# Design review: an antibody Fv against YhbY

The starting design is an antibody Fv modelled against a basic face of YhbY, a bacterial RNA-binding protein involved in ribosome assembly.

Target: MSEHTDLSGKQRRHLRSLAYGLKPTVSVGRQGLSQPVLASIQDAYNTAELVKIRLERAWEIDRKEAAAQLADATDSHLIQVLGRTVLLYRPDPDEPAIQLP

Starting design: VH: QVQLQQSGPRLVRPSQTLSLTCAISGDSVSNDYALWSWIRQSPSRGLEWLGRTYVGDEENNDYAVSVKSRITVNPDTSRNQFTLQLNSVTPEDTALYYCARERQGDSPEGGFFFDYWGQGTLVTVSS VL: QSALTQPASVSGSPGQSITISCTGTSSNVGRSDNVNWYQQHPDKAPKVLLYEANKRPSGVSSRFSGSKSGNTASLTISGLQAEDQADYHCSSFAVGGPWVFGGGTKLTVL

Predicted complex (target, then binder):
Amino acid sequence: MSEHTDLSGKQRRHLRSLAYGLKPTVSVGRQGLSQPVLASIQDAYNTAELVKIRLERAWEIDRKEAAAQLADATDSHLIQVLGRTVLLYRPDPDEPAIQLP
Amino acid sequence: QVQLQQSGPRLVRPSQTLSLTCAISGDSVSNDYALWSWIRQSPSRGLEWLGRTYVGDEENNDYAVSVKSRITVNPDTSRNQFTLQLNSVTPEDTALYYCARERQGDSPEGGFFFDYWGQGTLVTVSS
Amino acid sequence: QSALTQPASVSGSPGQSITISCTGTSSNVGRSDNVNWYQQHPDKAPKVLLYEANKRPSGVSSRFSGSKSGNTASLTISGLQAEDQADYHCSSFAVGGPWVFGGGTKLTVL
């Protein structure tokens, strides 16, 4: 289980606004939360602090539960579930690019 | 095939609450791939998005900054509909109100757009 | 308030091509390809023509095409027909809410 400081509502809204228009770079299908999926999320974090994930209908799980599992497995903040899209946030611990209000 | 049918009052007095209902046929308000929005239109402001509901996650609904303090959008899964409630209206809230389904496209990029709209309800806010 | 800028009106003759512009900022139109176009006939609700700047939903004629460069998106209607006479609206993201619309363009077919 990941441990992290909760973000304020203002901070979460800021991150959602930065993510509007971002395209999903990771998809999760029938296999669900697998090592290839975890590797893809880590790869996305190599160049970004916000990662947008598409939950395919073939993964038969409640969307909020899926989002929580993805966030926990990647030590990420869960920012938003929009349709079947999940937004995760993980700042670089040394040189964060996104300035939170 | 999908149809959005609006209902609600056409005249509301200043300081009262505007309430509109959007009934859905040919789809479920709980559709995993859709979101449900309210949009209004006036000659002076054009089209103006007001807010969207995340069914099952309504505490995280998105609302336009201009109305955020006064607006609530609620789904009603038992009646397959969703509602707009706009508090403390003024004459500047006079507009043609639409409900709309917001859908993610099939492209890998998955952009969003409003593919089905209700018929519109002209609401006049006047004494 | 914040709105995308569109010409108020354009006109063309049947068979011609016309283009409608939609100019925003680097915070909306320039930020991503999430620019949509809607057609609205009198007394009717809007109907989507394009999403993601240039993608057509099923059932939309190939006479409608779109492009985007920098902070400006364009809708082109080729082979103009009488039924194309309508209002046209663009939309994009905005800070403070997920969508902002242009002021609309009235197309007259002569």

Numbering runs sequentially along each chain, not by an antibody scheme. Binder residues are marked heavy or light, and all others are the target's.

Heavy L35 and heavy F112 rest against L82, while light F93 covers Y20 and G21. R16 forms a salt bridge with heavy D62 and a hydrogen bond with the backbone of heavy N60. K23 lies against heavy E109 and pairs with light D33, and light R31 hydrogen-bonds to the L18 backbone.

All structures and binding effects here are computed, with nothing measured experimentally.

## Step 1: heavy Q104E+E109D

Incorporating heavy Q104E+E109D is predicted to leave affinity about the same. In CDR-H3, heavy E104 turns a glancing contact with T85 into a hydrogen bond, and heavy D109 adds a salt bridge to its contact with K23. The cost of desolvating these charges may offset the new bonds. The starting design remains the baseline.

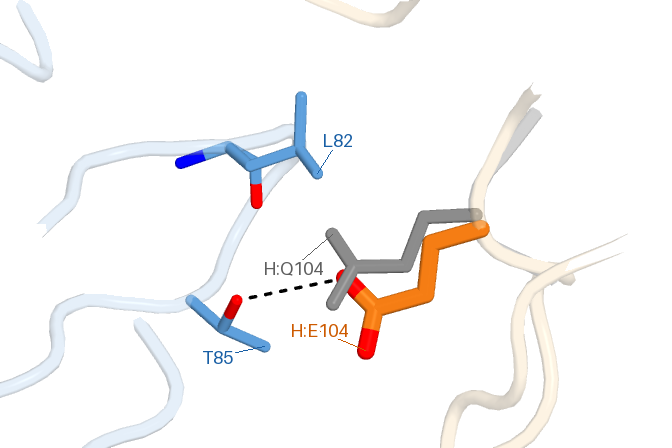
Heavy Q104E near L82 and T85, with the old binder laid onto the new pose, the old side chain gray, the new one orange and target residues blue. These views use one predicted model apiece and draw its polar contacts as dashes; the text goes by what most predictions agree on, which may be fewer bonds.

## Step 2: heavy Y33W + light S32L+N34K

This variant shows poorer predicted binding. Originally, heavy Y33 in CDR-H1 grazes R84, and both CDR-L1 residues graze G21. Larger side chains may crowd these margins, but the new complex is too uncertain to tell. The baseline stands.

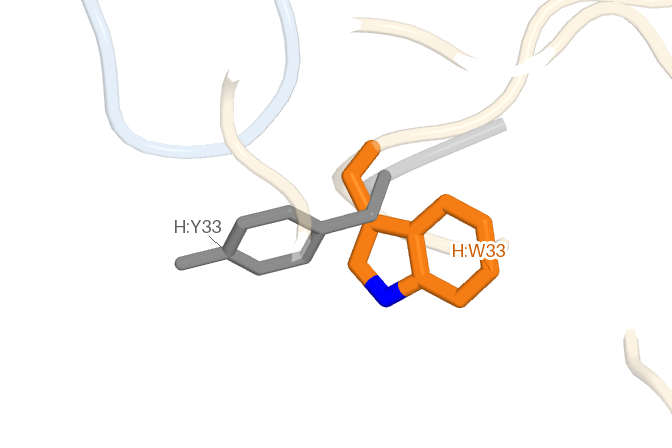
Heavy Y33W, with the old binder laid onto the new pose and no target residue close enough to draw.

## Step 3: heavy N60W+G110L

The heavy N60W+G110L variant shows improved predicted binding to the target. In CDR-H2, heavy W60 trades a backbone hydrogen bond for packing against R16. In CDR-H3, heavy L110 lies against R54, R84 and T85, where glycine only brushes R54. Both plausibly exploit the nonpolar stems of arginines, though their effects are not separated. Salt bridges also form from heavy D32 to R63 and heavy E58 to R12. This becomes the baseline.

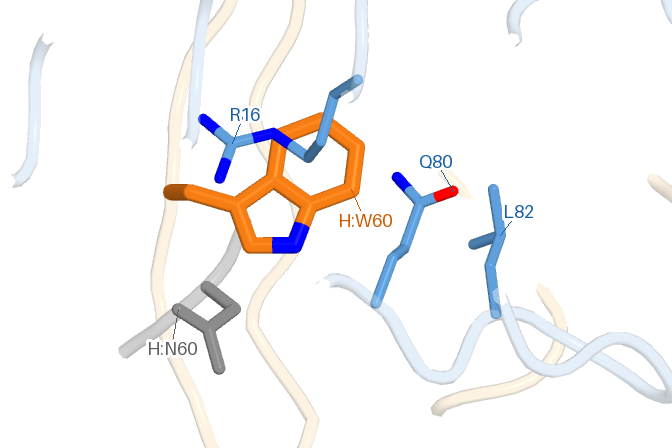
Heavy N60W near R16, Q80 and L82.

## Step 4: heavy L110W + light R31M

Incorporating this pair is expected to make little difference to affinity. Heavy W110 leaves the leucine's patch for L22, K23 and P24, and heavy E109 loses K23. In CDR-L1, light M31 gives up the hydrogen bond to L18. New packing seems to balance the losses, and neither mutation is kept.

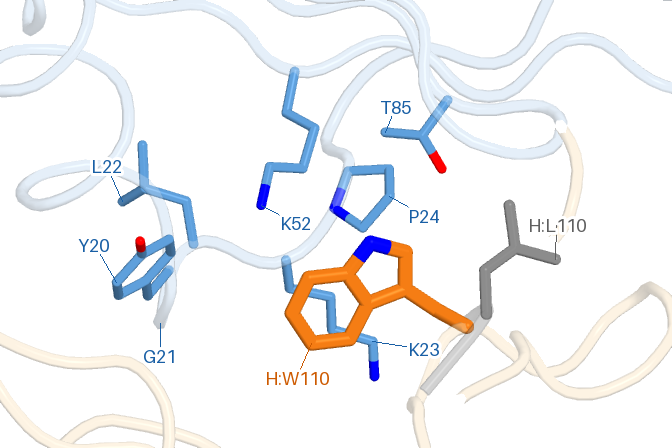
Heavy L110W with L22, K23, P24 and their neighbors.

## Step 5: heavy E109W+L110S+F112L

This CDR-H3 variant shows weaker computed binding. Heavy W109 moves from K23 to P24 and S27, while the smaller heavy S110 and heavy L112 let go of the R54 patch and L82, respectively. The tryptophan apparently cannot replace that packing. The baseline is retained.

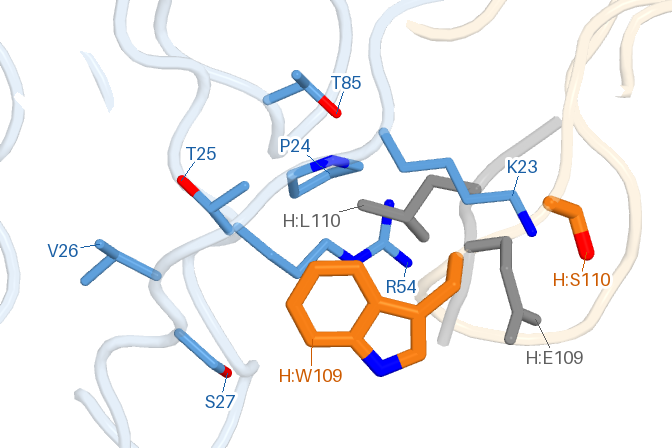
Heavy E109W+L110S near K23, P24, S27, R54 and T85.

## Step 6: heavy Y54I+E102V + light S32L

This variant shows greatly reduced predicted binding to the target and is dropped. In the baseline, heavy Y54 in CDR-H2 rests on L82, heavy E102 in CDR-H3 hydrogen-bonds to Y20, and light S32 skims G21. Removing the ring or the carboxylate could be costly, but no reliable pose emerges to confirm either.

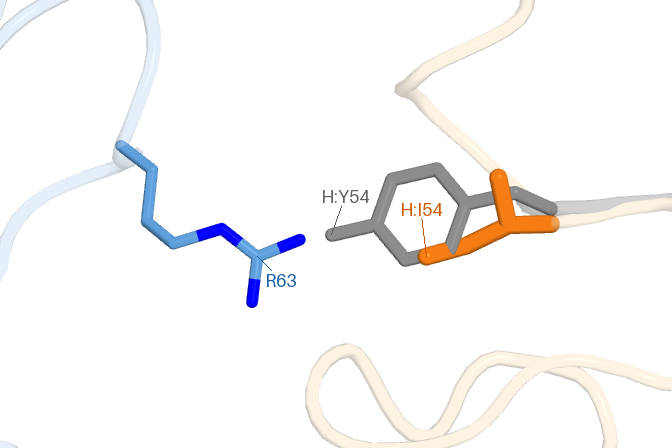
Heavy Y54I near R63, with the old binder laid onto the new pose.

## Step 7: heavy E109N + light G97V

Incorporating heavy E109N + light G97V is predicted to boost affinity. Heavy N109 still lies against K23, so that contact needs no negative charge. Light 97 in CDR-L3 makes no lasting contact before or after, but nearby light V95 settles onto G21 and L22, possibly because the loop is reshaped. Heavy E58 also gains a salt bridge to R16. Both mutations enter the baseline.

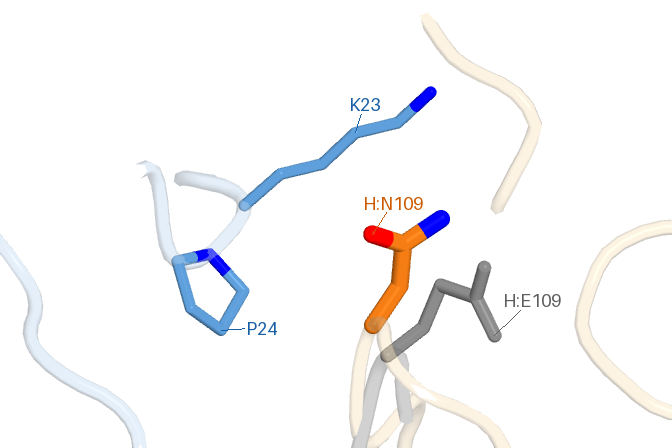
Heavy E109N beside K23 and P24.

## Step 8: light N34D+W99F

The light N34D+W99F variant shows much poorer modelled binding. Light 34 still grazes G21, while light F99 in CDR-L3 loses the tryptophan's faint contact with Y20. The pose shifts, breaking the salt bridges from light D33 to K23 and heavy E58 to R16. Such marginal positions may matter by supporting the loops. The baseline is unchanged.

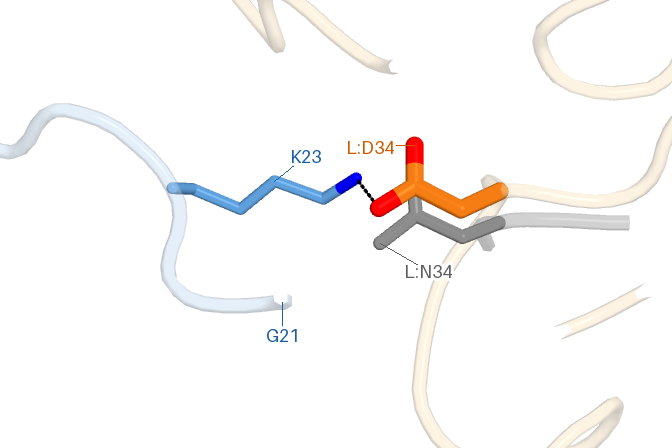
Light N34D near G21 and K23.

## Step 9: heavy Y54L + light N34S

This variant shows sharply reduced predicted binding to the target. Heavy Y54 both covers L82 and hydrogen-bonds to the V81 backbone, whereas leucine has no hydroxyl and hardly reaches L82. Light S34 loses only a slight contact with G21, making the tyrosine the likelier cause, though it is not isolated. Neither mutation is kept.

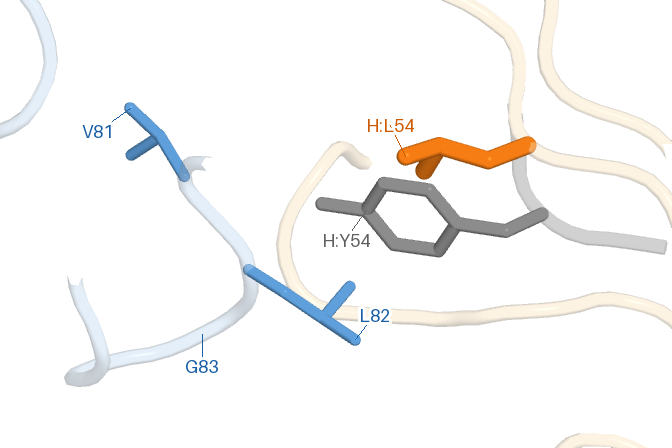
Heavy Y54L beside V81, L82 and G83.

## Step 10: heavy D57R + light G96V+P98V

Incorporating these mutations is predicted to reduce affinity severely. Heavy D57 in CDR-H2 pairs with K64. Arginine instead pairs with the target's D62 but brings positive charge close to R63, a probable penalty. In CDR-L3, light V96 and light V98 merely brush S17 and Y20, and salt bridges to R12, R16 and K23 are lost elsewhere. The baseline holds.

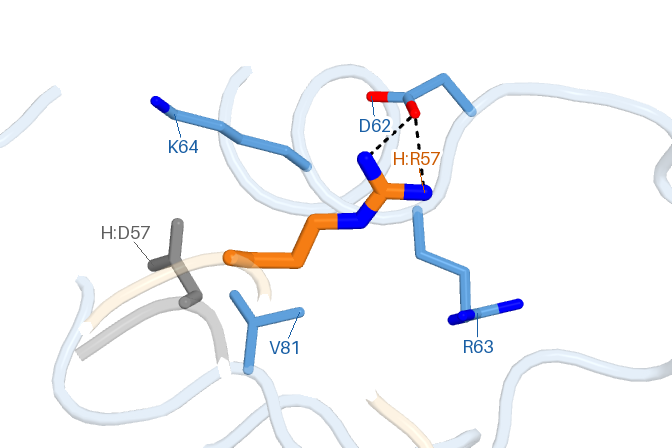
Heavy D57R among target residues D62, R63, K64 and V81.

## Step 11: heavy W60N + light F93A

This variant shows poorer predicted binding and is set aside. Heavy N60 replaces packing against R16 with hydrogen bonds to R13 and R16. In CDR-L3, light A93 scarcely reaches Y20 and G21, which phenylalanine covers. Lost packing at either site could outweigh the polar gains.

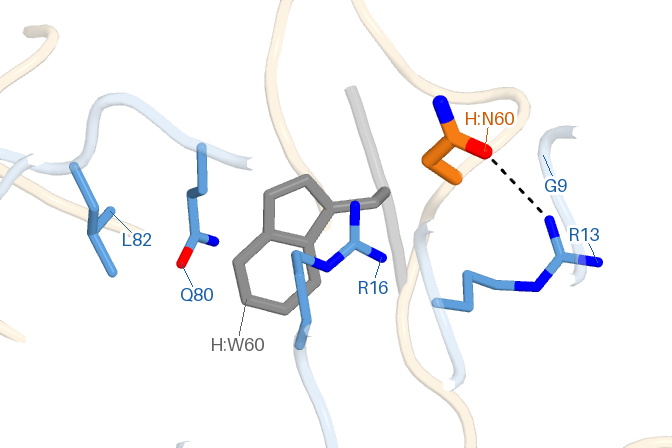
Heavy W60N near R13, R16, Q80 and L82.

## Step 12: heavy L110D + light V97Y

This variant shows far weaker computed binding to the target. Heavy L110 lies against R54 and R84, but aspartate holds neither despite its complementary charge, which suggests that this patch rewards nonpolar bulk. Light Y97, like the valine, finds no stable partner. The baseline stays.

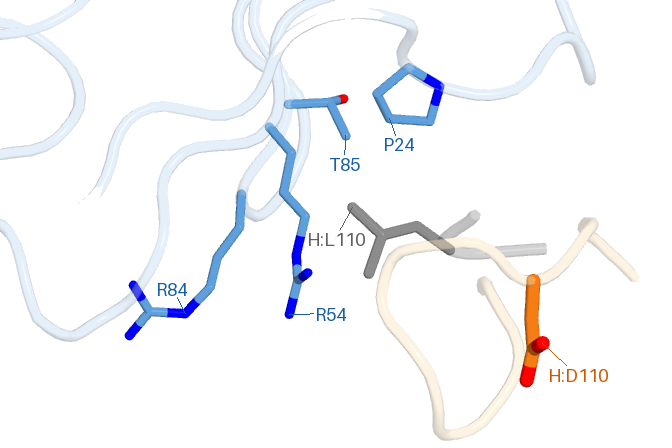
Heavy L110D with P24, R54, R84 and T85.

## Step 13: heavy R103G + light F93P+V97P

Incorporating this set is expected to reduce affinity. Light P93 preserves the packing against Y20 and G21, and neither heavy 103 in CDR-H3 nor light 97 engages the target before or after. Light V95 loses G21 and L22 while other contacts form, so the contacts offer no clear explanation. The set is not kept.

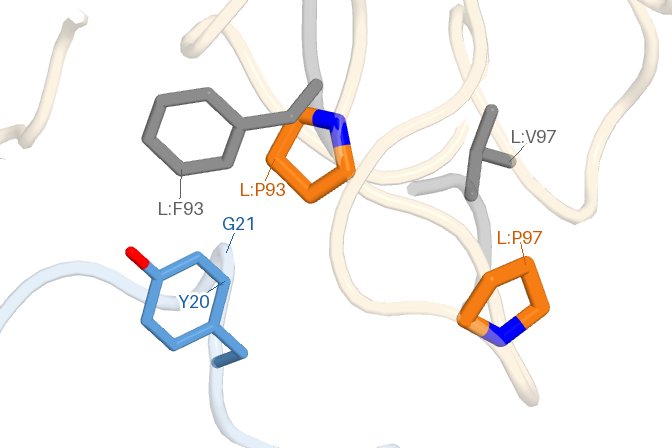
Light F93P+V97P with Y20 and G21.

## Step 14: heavy L35K+W60N

The heavy L35K+W60N variant shows far poorer predicted binding and is dropped. It replaces the CDR-H1 leucine against L82 and the tryptophan against R16. Burying a lysine beside hydrophobic L82 is a plausible penalty, but the modelled pose is too uncertain to establish it.

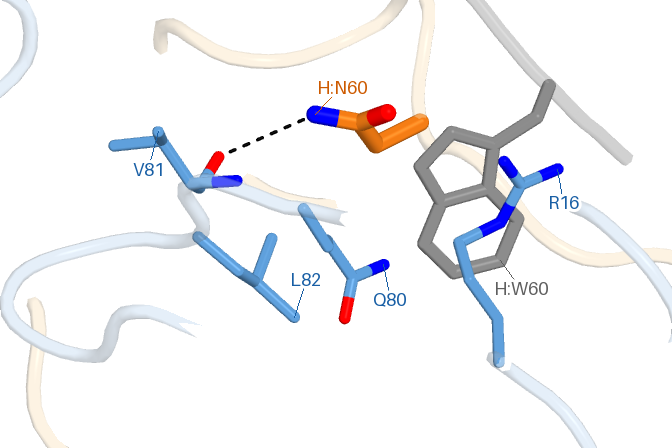
Heavy W60N with R16, Q80, V81 and L82.

## Step 15: heavy D32G+W60R

This variant shows greatly reduced modelled binding to the target. In CDR-H1, heavy G32 keeps the backbone bond to G83 but exchanges the R63 salt bridge for a backbone hydrogen bond. Heavy R60 still lies against R16, now with like charges adjacent, and the pose shifts. Both mutations make the binder more positive, which probably suits this basic surface poorly. The baseline stands.

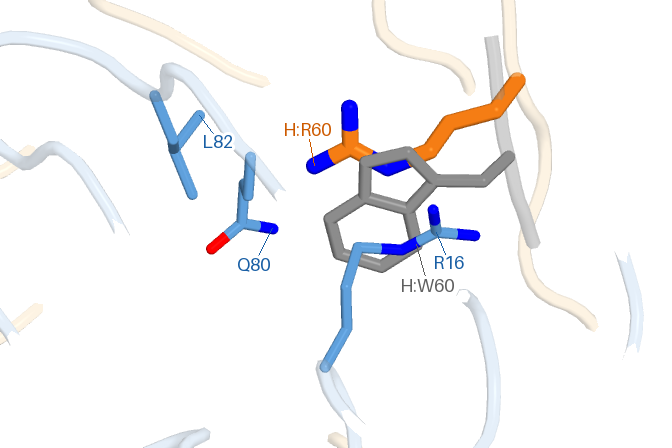
Heavy W60R near R16, Q80 and L82.

## Step 16: heavy F113Y + light N34D+F93P

Incorporating these three mutations is predicted to raise affinity, and they join the baseline. Light P93 keeps the phenylalanine's contacts with Y20 and G21. Light D34 drifts off G21, and heavy 113 in CDR-H3 remains without a steady contact. The gain may be indirect, as framework residue heavy D62 now engages R16 and Y20. Both light mutations appear in weaker variants in steps 8 and 13, so their companions evidently matter.

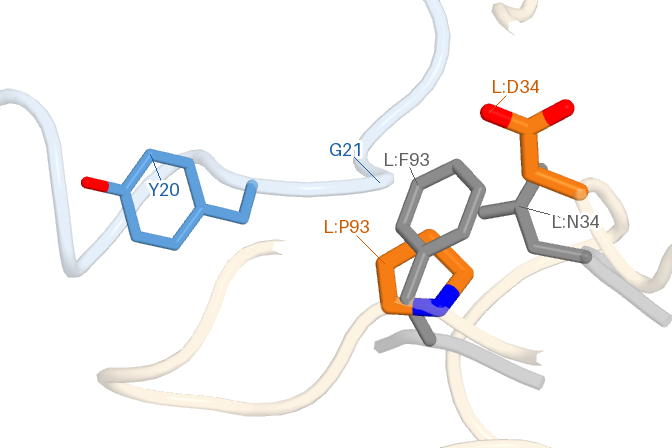
Light N34D+F93P near Y20 and G21.

## Step 17: heavy L35V+W60N+G105S

This variant shows better predicted binding and becomes the baseline. Local contacts do not explain it: heavy V35 loosens its hold on L82, heavy N60 releases R16, and heavy S105 in CDR-H3, like the glycine, has no steady partner. Smaller side chains may let CDR-H2 reseat, since heavy Y54 gains a hydrogen bond to Q80, the heavy V55 backbone bonds to R63, and heavy E59 pairs with R13.

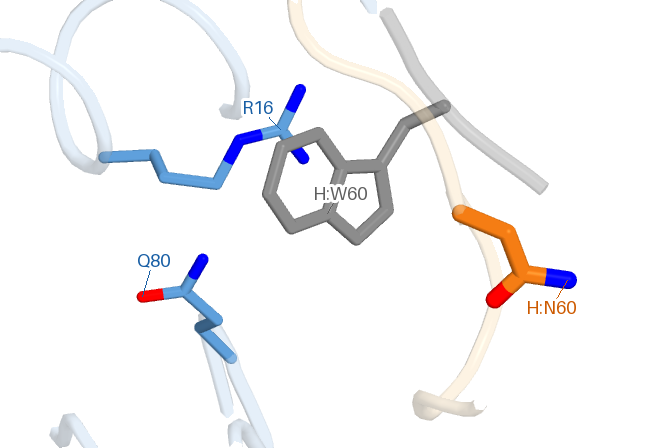
Heavy W60N near R16 and Q80.

## The final design

The step 17 design is the best overall, with far better predicted binding than the start and a confidently modelled interface. It carries heavy L35V+G105S+E109N+G110L+F113Y and light N34D+F93P+G97V, with heavy 60 back to asparagine.

Final design: VH: QVQLQQSGPRLVRPSQTLSLTCAISGDSVSNDYAVWSWIRQSPSRGLEWLGRTYVGDEENNDYAVSVKSRITVNPDTSRNQFTLQLNSVTPEDTALYYCARERQSDSPNLGFYFDYWGQGTLVTVSS VL: QSALTQPASVSGSPGQSITISCTGTSSNVGRSDDVNWYQQHPDKAPKVLLYEANKRPSGVSSRFSGSKSGNTASLTISGLQAEDQADYHCSSPAVGVPWVFGGGTKLTVL

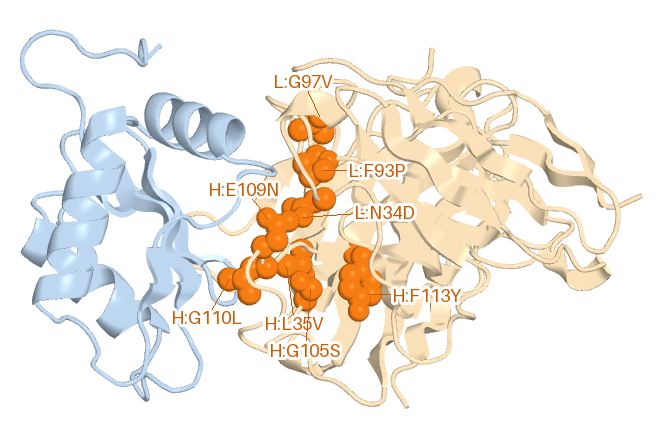
The whole final complex, with the target pale blue, the binder pale orange and side chains that differ from the start as orange spheres.

## What YhbY wants from a binder

The predictions favor acidic side chains facing the target's basic residues: heavy D32 at R63, heavy E59 at R13 and R16, heavy D62 at R16, heavy D106 at R57, and light D33 at K23.

Alongside these charges, they favor nonpolar packing. Aromatic heavy Y54 and heavy F112 cover L82, with the tyrosine also hydrogen-bonding. Heavy 110 suits a sizeable hydrophobe, such as leucine against R54 and R84. At light 93, either phenylalanine or proline covers Y20 and G21. Polar heavy Q104, light R31 and light S32 bond to exposed target backbone, and a neutral asparagine suffices at heavy 109.

The predictions disfavor positive charge at heavy 35, 57 or 60, aliphatic replacements for heavy Y54, and small polar residues at heavy 110. Every step combines mutations, so these preferences are inferences, and heavy W60N, light N34D and light F93P each appear in both stronger and weaker predicted binders.